# Sequence Changes in a Nanobody Modelled against Ribosomal Protein uL10

The target is the large ribosomal subunit protein uL10 from a bacterial candidate phylum, possibly a single domain of it. In the ribosome, uL10 anchors the stalk that helps recruit translation factors.

Target sequence: MPKTKAQKAQQIEELAGKLSSSKAAVVAEFSALTMADLDNIRKKARDGQVSFRVVKNTLLTKAAQQAGVKDFDVSKIARQLLMATGDDEIAVSKLVYQFAQGSADRVKVYSGIIDRQVVPIDMIIQLAQLPSREELLAKVVGSLSAPISGFVRALGWPLQGFYNIVKALRESRA

The binder is a nanobody, numbered here sequentially along the chain shown.

Starting design: QVQLVESGGGLVQPGRSLRLSCAASGYKSPFILMAWYRQAPGKQRELVASILFSGSTDYADSVKGRFTISRDNGKNTVYLQMNSLKPEDTAVYYCNVGYKAYWGQGTQVTVSS

The predicted pose of the binder on its target:
């Protein structure tokens, strides 16, 4: 039996609320996922304080319009959709991207939305490849402070880079 | 080929201001994370400030309230406004984009009477 008009309207309002209140949303298309697959990602989403749900294409399209997300229409995508939302755009992106990477092409990232603006998929990939927000706040520096084997290598790279910069400044008379 | 063009460093007296800028080009899309790091003599390179494409910012405790990071997403450019400069801010400042992937050559900031 199809859902009632009232039930669809309630789902649209809930989806629009998630889009409006969240810093980030990532939408992926999928096929051939089992309930065990879905339960596994739902658990990871809860652990990371990310909202995760399977969404109907036409309802998500209407919800995005209601939330003011321009240029977002997924009503004609044939595959099923999932959406992750949250206030930590790194966590949201990691969840969906890592799920897609381990899925043998059953899950593909379709779209990212940051601050209600649709962004290129490469930016979602960039977010997913960042360290966690906690690690960023711990002031993890580049190769200079990376815990690598060999104290000499850590000194070699940053020291060589620093030396090259000082040398370039001296030679440039800038 | 990613290119970073930094400017704005120099020698200033305590209490003065400098504005650093770094324009990134040659990548297929805007960089999601842009940042300024610094390295003082004898110290490890440390994060000064970072900014996500969304505008979300983060600052080292030592610069909060004095420094402001901002970005122009249309120009793929990141800025660091440094007010109320102190001698302990003396360092080589590095632009970083793509999180550890691409580094500028660094610009010297010296704060001294």
């Amino acid at each position: 039996m199809p859902k009632t008009k009232a039930q669809k309207a309630q789902q649209i309002e809930e989806l629009a609320g998630k889009l409006s209140s969240s810093k980030a949303a990532v939408v992926a298309e999928f096929s051939a996922l089992t309930m065990a697959d879905l339960d596994n990602i739902r658990k990871k989403a809860r652990d990371g304080q990310v909202s995760f749900r399977v969404v109907k294409n036409t309802l998500l399209t209407k919800a995005a319009q209601q939330a003011g997300v321009k240029d977002f229409d997924v009503s004609k995508i044939a595959r099923q959709l999932l959406m992750a939302t949250g206030d930590d755009e790194i966590a949201v992106s990691k969840l969906v991207y890592q799920f897609a990477q381990g899925s043998a092409d059953r899950v593909k990232v379709y779209s990212g939305i940051i601050d209600r603006q649709v962004v290129p998929i490469d930016m979602i990939i960039q977010l997913a490849q960042l360290p966690s927000r906690e690690e960023l706040l711990a002031k993890v520096v580049g190769s200079l402070s990376a815990p690598i084997s060999g104290f000499v290598r850590a000194l070699g790279w940053p020291l060589q880079g620093f030396y090259n910069i000082v040398k370039a400044l001296r030679e440039s008379r800038a | 080929q990613v290119q970073l063009v930094e400017s704005g460093g120099g020698l200033v007296q305590p209490g003065r201001s400098l504005r650093l800028s770094c324009a990134a080009s040659g990548y297929k899309s805007p960089f999601i994370l842009m940042a300024w790091y610094r390295q003082a003599p004898g110290k490890q390179r440390e994060l000064v400030a970072s900014i996500l494409f969304s505008g979300s910012t983060d600052y080292a405790d030592s610069v909060k309230g004095r420094f402001t990071i901002s970005r122009d997403n249309g120009k793929n450019t990141v800025y660091l406004q440094m007010n109320s400069l102190k001698p302990e801010d003396t360092a080589v400042y590095y632009c970083n984009v793509g999180y550890k992937a691409y580094w500028g050559q660094g610009t010297q900031v010296t704060v001294s009477s």

The site combines a greasy surface with charged edges. Target residues Met123, Gln126 and Leu127 lie on one helix, Leu136 and Leu137 on another, and Leu130 and Pro131 in the loop between them. Target Glu89 and Lys23 add charge nearby. In the starting model, binder Ile32 and Leu33 (CDR1), Leu52 and Phe53 (CDR2) and Tyr99 (CDR3) supply most of the apolar contact, while Ser54 hydrogen-bonds to Glu89. Structures and outcomes alike are computed, not measured: every effect on binding is inferred from how a structure prediction model rates the interface.

1. The first candidate is Leu33Tyr + Ser56Ala + Tyr99Arg. In the baseline, Leu33 rests against target Leu130, Ser56 lies at the margin of Lys23 and Glu89, and Tyr99 covers Leu130, Pro131 and Leu136. Predicted affinity decreases, and the baseline stands. The model gives no reliable placement for the variant, so its new contacts cannot be read. A positive charge at 99 probably suits this apolar patch poorly, but the three swaps are not separable.

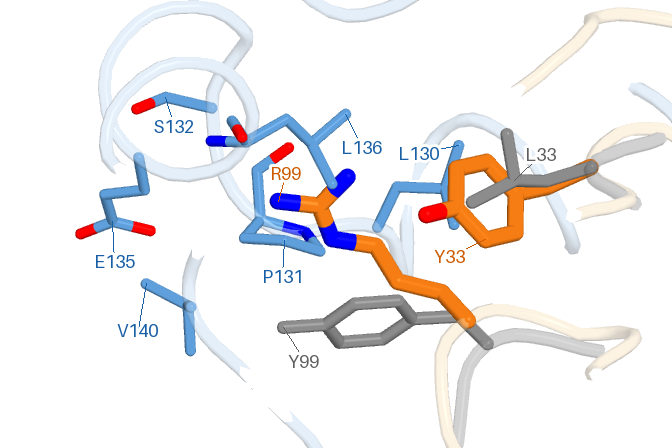
Tyr99Arg and Leu33Tyr laid onto the earlier design's pose, with the old side chains gray, the new ones orange and target residues including Leu130, Pro131 and Leu136 blue. The close-ups each come from a single predicted structure, whose polar contacts are dashed; the discussion ignores those that don't recur across predictions.

2. The next candidate, Asp58Glu + Tyr99Phe, lengthens an acid in CDR2 and removes a hydroxyl in CDR3. Asp58 sits against target Leu137; Tyr99 covers Leu130, Pro131 and Leu136. The pair underperforms in silico and is dropped. Its pose is too uncertain to show what replaces the old contacts. Phe99 stays aromatic, so loss of the polar hydroxyl may matter, although the longer acid could equally be responsible.

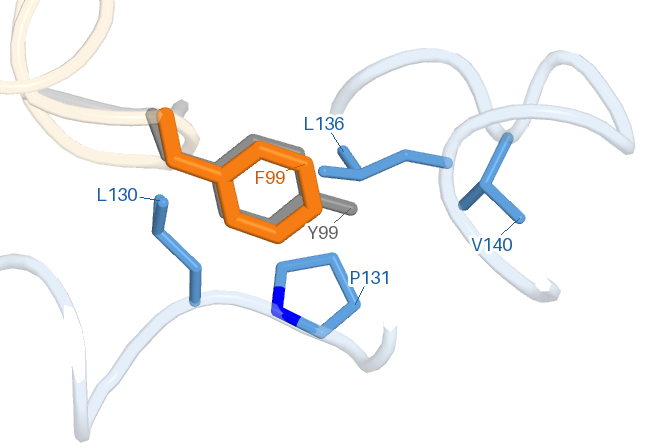
Tyr99Phe laid onto the earlier design's pose, with target residues Leu130, Pro131, Leu136 and Val140.

3. Pro30Arg changes a CDR1 residue that touches target Met123 and uses its backbone to hydrogen-bond to Gln126. The candidate is superior by the score and becomes the baseline. Arg30 itself holds no lasting contact. Instead the pose shifts: Leu33 and framework Leu47 reach Leu136, and Phe53 reaches Leu127, while hydrogen bonds from Ser29 to Asp122 and from the Ile32 backbone to Gln126 disappear. The added apolar contact plausibly outweighs those losses.

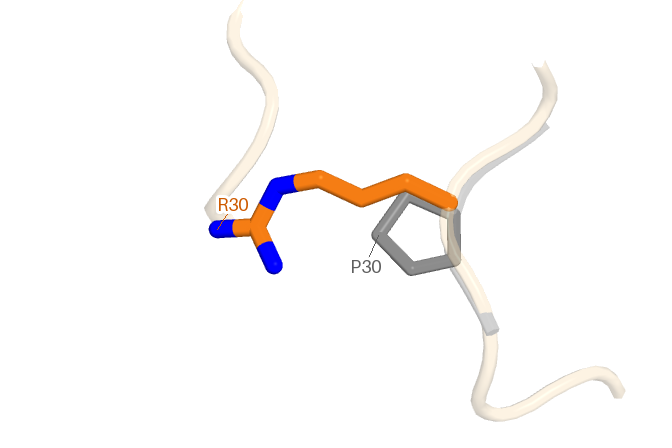
Pro30Arg, with the old binder laid onto the new pose; no target residue is close enough to be drawn.

4. Leu33Lys + Tyr102Asp places one charge in CDR1 and another in CDR3. Leu33 now packs against target Leu130 and Leu136, whereas Tyr102 has no stable target contact. The result is a large predicted loss, and the baseline is unchanged. No dependable pose emerges. Burying a lysine charge between two leucines is a likely cost, though the aspartate may contribute.

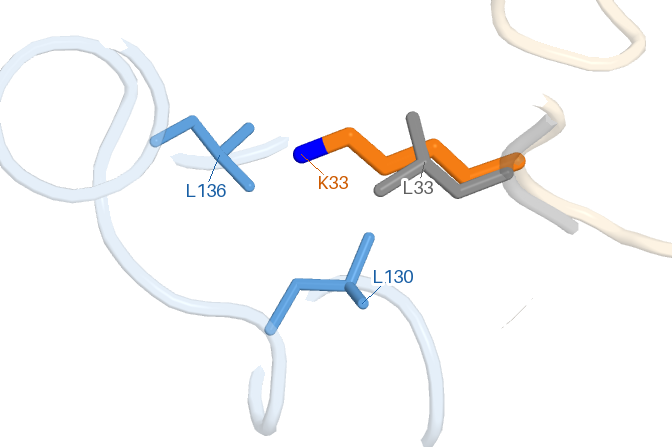
Leu33Lys laid onto the earlier design's pose, with target residues Leu130 and Leu136.

5. Ser54Gly acts alone in CDR2, where the serine side chain hydrogen-bonds to target Glu89. Predicted affinity is far lower, and Ser54 is retained. The variant's pose cannot be trusted in detail, but glycine has no side chain with which to make that bond. Losing a polar partner for Glu89 is therefore the probable reason.

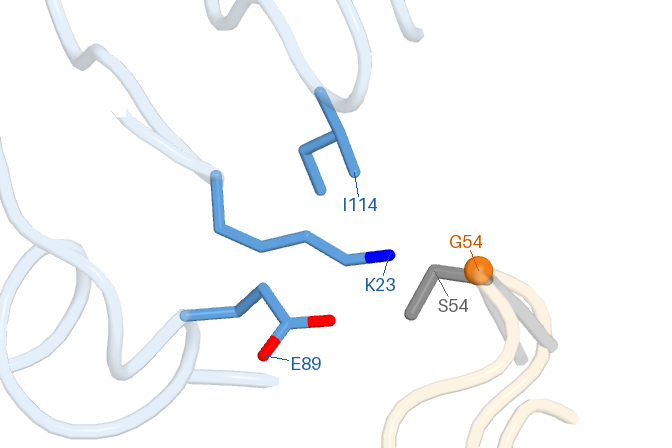
Ser54Gly laid onto the earlier design's pose, with target residues Lys23, Glu89 and Ile114.

6. Tyr99Asp + Ala101Ile returns to CDR3. Tyr99 still covers target Leu130, Pro131 and Leu136; Ala101 makes no steady contact. The candidate is inferior by the score and is not kept. The model does not settle on a clear interface. Aspartate offers a charge where the tyrosine offered an aromatic ring, a likely mismatch with the apolar patch, but the isoleucine's share is unknown.

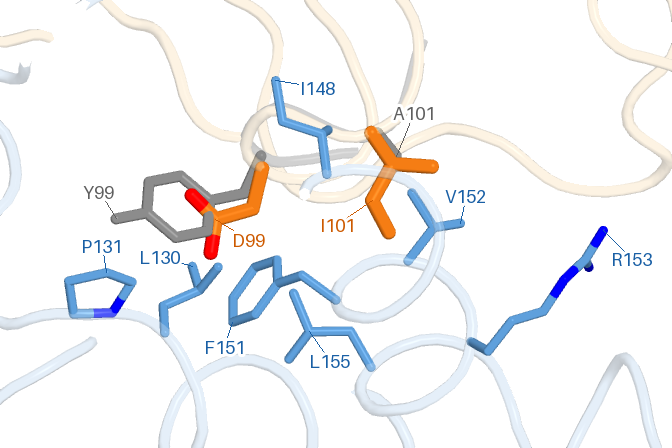
Tyr99Asp and Ala101Ile laid onto the earlier design's pose, with target residues including Leu130, Pro131, Phe151 and Val152.

7. Tyr27Gly removes a large side chain from the start of CDR1, where Tyr27 has no lasting target contact. Predicted affinity is essentially unchanged, so the baseline keeps its tyrosine. Gly27 makes no steady contact either, although the pose moves somewhat. The result fits a side chain that contributes little to the interface directly.

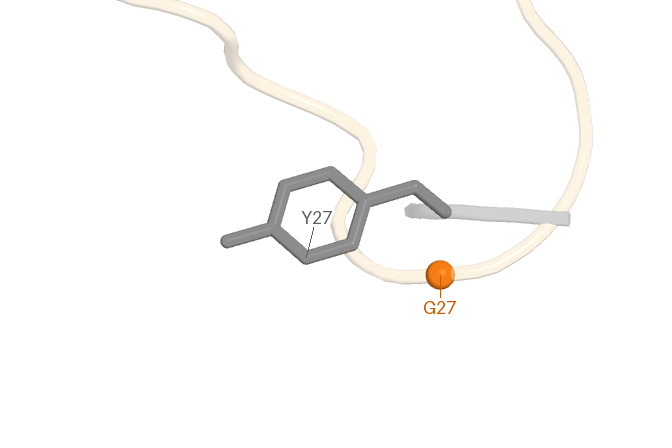
Tyr27Gly, with the old binder laid onto the new pose; no target residue is close enough to be drawn.

8. Gly98Asn adds a polar side chain at the start of CDR3, where the glycine touches nothing on the target. The candidate outperforms the baseline in silico and replaces it. Asn98 only grazes target Gln126, and the pose shifts slightly. Two polar side chains are compatible neighbours, but so faint a contact leaves the gain largely unexplained.

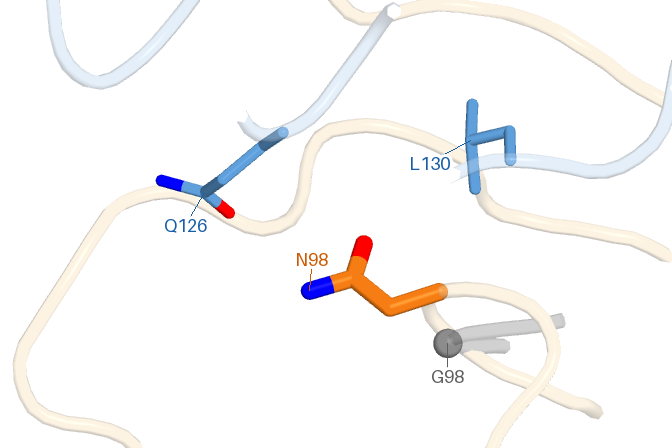
Gly98Asn, with target residues Gln126 and Leu130.

9. Leu52Gln + Ser54Gly + Ser56Ala alters three CDR2 positions. Leu52 packs against target Glu89 and Leu127. Ser54 hydrogen-bonds to Glu89 through its side chain and to Lys23 through its backbone, and Ser56 also hydrogen-bonds to Glu89. Predicted affinity falls sharply, and all three swaps are discarded. No firm pose is available. Two hydroxyls near Glu89 vanish together, a plausible cause, but the combination does not apportion the loss.

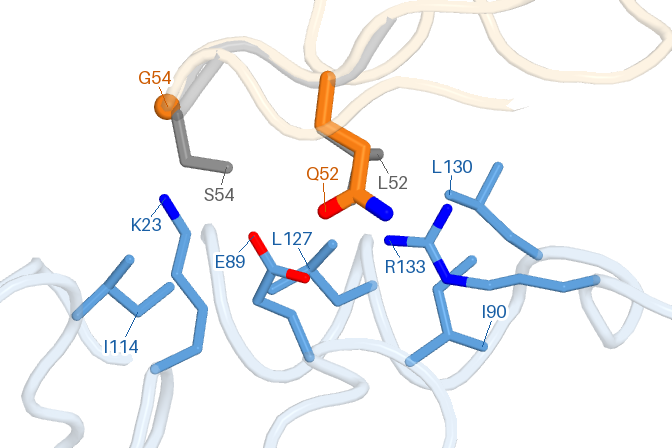
Leu52Gln and Ser54Gly laid onto the earlier design's pose, with target residues including Lys23, Glu89, Ile114 and Leu127.

10. Leu52Ser + Phe53Tyr + Thr57Leu also falls in CDR2. Leu52 packs against target Glu89 and Leu127, Phe53 against Ile114, Met123 and Leu127, and Thr57 only skims Arg133. The candidate is far inferior by the score, leaving the baseline in place. Its contacts remain unresolved. Serine is smaller and more polar than leucine, so reduced apolar packing is a reasonable inference, with no single swap shown to be at fault.

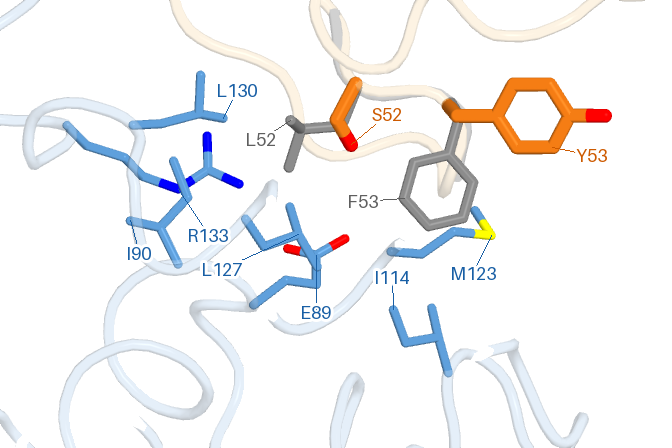
Phe53Tyr and Leu52Ser laid onto the earlier design's pose, with target residues including Glu89, Ile114, Met123 and Leu127.

11. Tyr27Gln + Ile32Leu + Ala101Asp spans CDR1 and CDR3. Tyr27 grazes target Gln126, Ile32 packs against Met123, Gln126 and Leu127, and Ala101 has no steady contact. The trio brings a predicted gain, and all three swaps enter the baseline. Leu32 keeps the isoleucine's contacts, Gln27 has none that last, and Asp101 lightly meets Ser143. In the shifted pose, Arg30 forms a salt bridge with Asp122 and a hydrogen bond to Gln126, while Leu52 exchanges Leu127 for Ile90. The new charge pairing may help, but the gain belongs to the set.

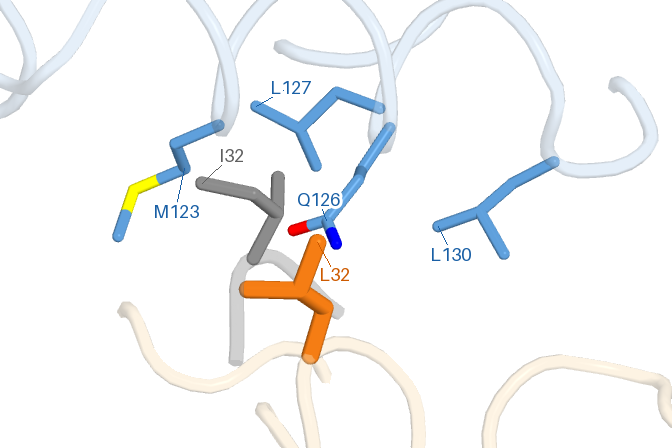
Ile32Leu, with target residues Met123, Gln126, Leu127 and Leu130.

12. Tyr99Leu replaces an aromatic side chain with an aliphatic one, where Tyr99 packs against target Pro131 and Leu136. A large predicted loss follows, and Tyr99 stays. Leu99 nevertheless touches the same two residues. Elsewhere, Arg30 loses Met123 and its hydrogen bond to Gln126, and Phe53 loses Ile114. These changes accompany the drop but do not clearly account for its size.

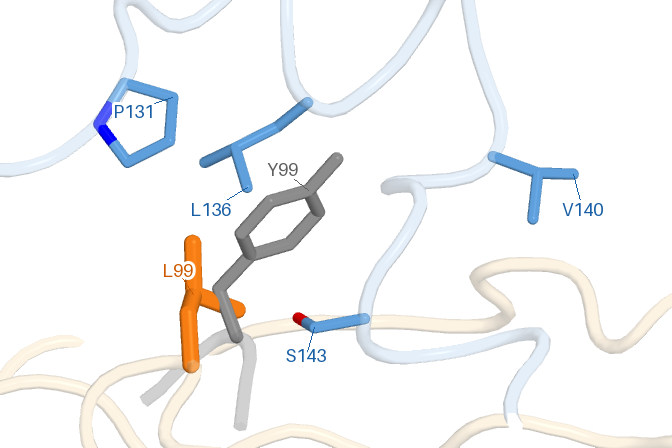
Tyr99Leu, with target residues Pro131, Leu136, Val140 and Ser143.

13. Tyr99Pro tests a compact, rigid residue against the same Pro131 and Leu136 contacts. By the score it is level with the baseline, which is retained. Pro99 meets target Leu130 instead. Arg30 loses its contacts with Asp122, Met123 and Gln126, but Leu32 gains Leu130, Leu33 gains Pro131, and the Tyr37 side chain hydrogen-bonds to the backbone of Leu136. The new contacts probably offset the lost ones.

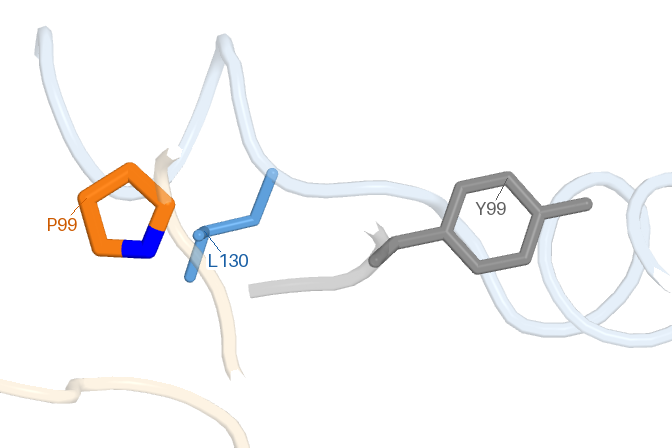
Tyr99Pro, with the old binder laid onto the new pose and target residue Leu130.

14. Leu32Ile + Tyr99Arg pairs a conservative CDR1 swap with a charged CDR3 one. Leu32 packs against target Met123, Gln126 and Leu127; Tyr99 packs against Pro131 and Leu136. The candidate strongly underperforms in silico and is rejected. Ile32 preserves every leucine contact. Arg99 hydrogen-bonds to the backbone of Pro131 and packs against Pro131, Ser132, Arg133 and Leu136, in a markedly different pose. Repulsion between Arg99 and target Arg133 is one possible reason.

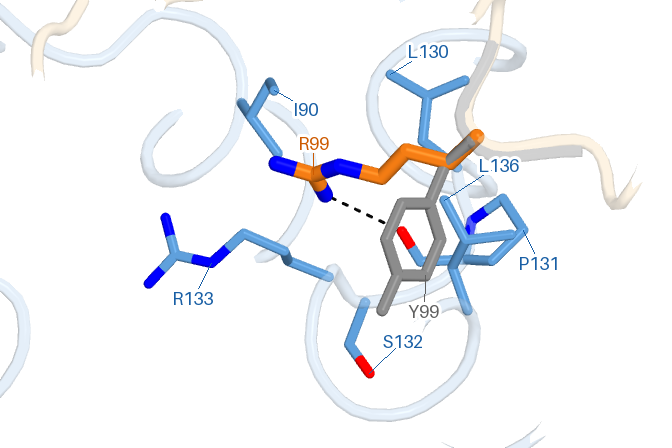
Tyr99Arg, with the old binder laid onto the new pose and target residues including Pro131, Ser132, Arg133 and Leu136.

15. Ser56Asp puts an acid in CDR2, where the serine hydrogen-bonds to target Glu89. Predicted affinity is much lower, and Ser56 is kept. Asp56 finds no stable target contact, and the binder adopts a different pose. Repulsion between two negative charges, Asp56 and Glu89, is the likely cause.

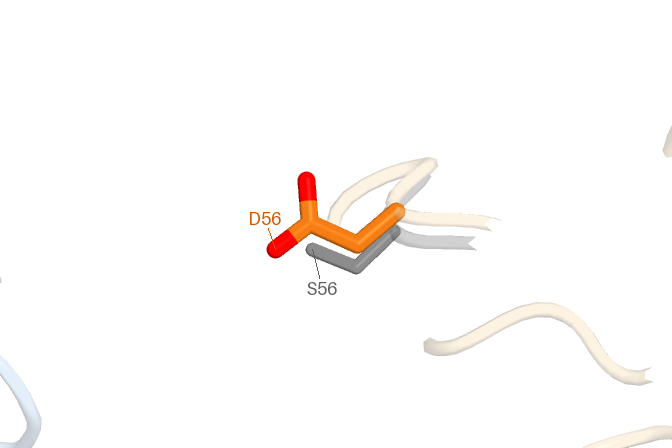
Ser56Asp, with the old binder laid onto the new pose; no target residue is close enough to be drawn.

16. Tyr99Val tries a small aliphatic residue where Tyr99 packs against target Pro131 and Leu136. The score barely separates it from the baseline, and the tyrosine remains. Val99 keeps both contacts and adds Lys139, while Leu33 loses Leu130. Retained apolar contact fits this result, but does not explain why leucine fares so much worse.

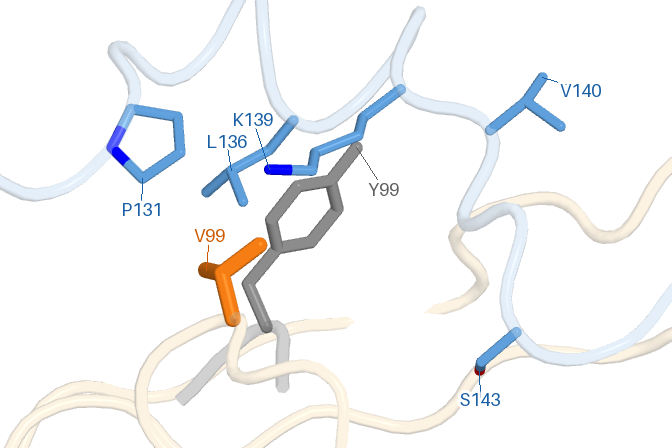
Tyr99Val, with target residues including Pro131, Leu136, Lys139 and Val140.

17. Leu32Ile + Asp58Gln changes CDR1 and CDR2 together. Leu32 packs against target Met123, Gln126 and Leu127, and Asp58 packs against and forms a salt bridge with Arg133. Predicted affinity increases, and both swaps are carried forward. Ile32 preserves the leucine contacts. The Gln58 side chain hydrogen-bonds to the Arg133 backbone and packs against Arg133 and Leu137. Leu52 exchanges Ile90 for Leu127, and Arg30 loses its hydrogen bond to Gln126. Uncharged Gln58 may combine polar and apolar contact well enough to offset the lost salt bridge, though the swaps are not isolated.

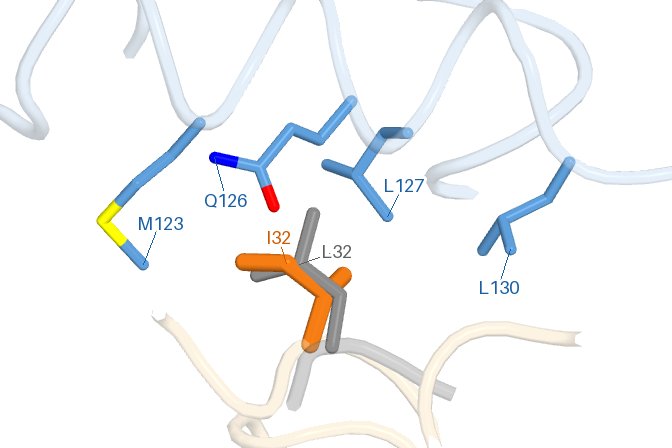
Leu32Ile, with target residues Met123, Gln126, Leu127 and Leu130.

This last candidate is the overall best, with predicted affinity far higher than that of the starting design. It differs from the start by Tyr27Gln + Pro30Arg + Asp58Gln + Gly98Asn + Ala101Asp; position 32 is isoleucine again.

Final design: QVQLVESGGGLVQPGRSLRLSCAASGQKSRFILMAWYRQAPGKQRELVASILFSGSTQYADSVKGRFTISRDNGKNTVYLQMNSLKPEDTAVYYCNVNYKDYWGQGTQVTVSS

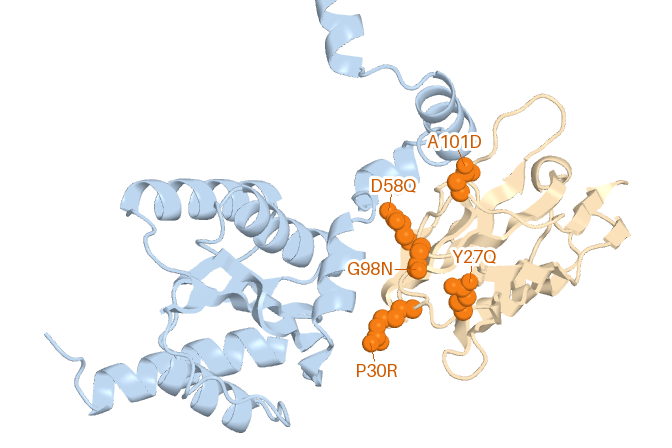
The whole final complex, with the target pale blue, the binder pale orange and the side chains that differ from the start shown as orange spheres.

What this target wants, as far as the predictions show, is an apolar core bordered by precise polar contacts. Binder positions 32, 33, 52 and 53 carry that core against Met123, Leu127, Leu130 and Leu136. Isoleucine and leucine both serve at 32. Leucine is favored at 33 and 52 and phenylalanine at 53, though their replacements were tried only in combinations.

Small hydroxyl side chains suit Glu89. Ser54 should not become glycine, and Ser56 should not become an acid; both conclusions rest on single swaps. At 58, neutral glutamine is promising beside Arg133 and Leu137, but its gain came with a second change.

Position 99 favors tyrosine, which in the final model packs against Pro131 and Leu136 and hydrogen-bonds to the Gly142 backbone through its side chain. Valine and proline score similarly, while leucine is much worse for unclear reasons. Charged residues there are best avoided, with the caution that they were always tested alongside other swaps. Arg30 and Asn98 are each favored on single-swap evidence, although their direct contacts explain little. Position 27 appears tolerant, and the value of Asp101 remains unseparated from its companions.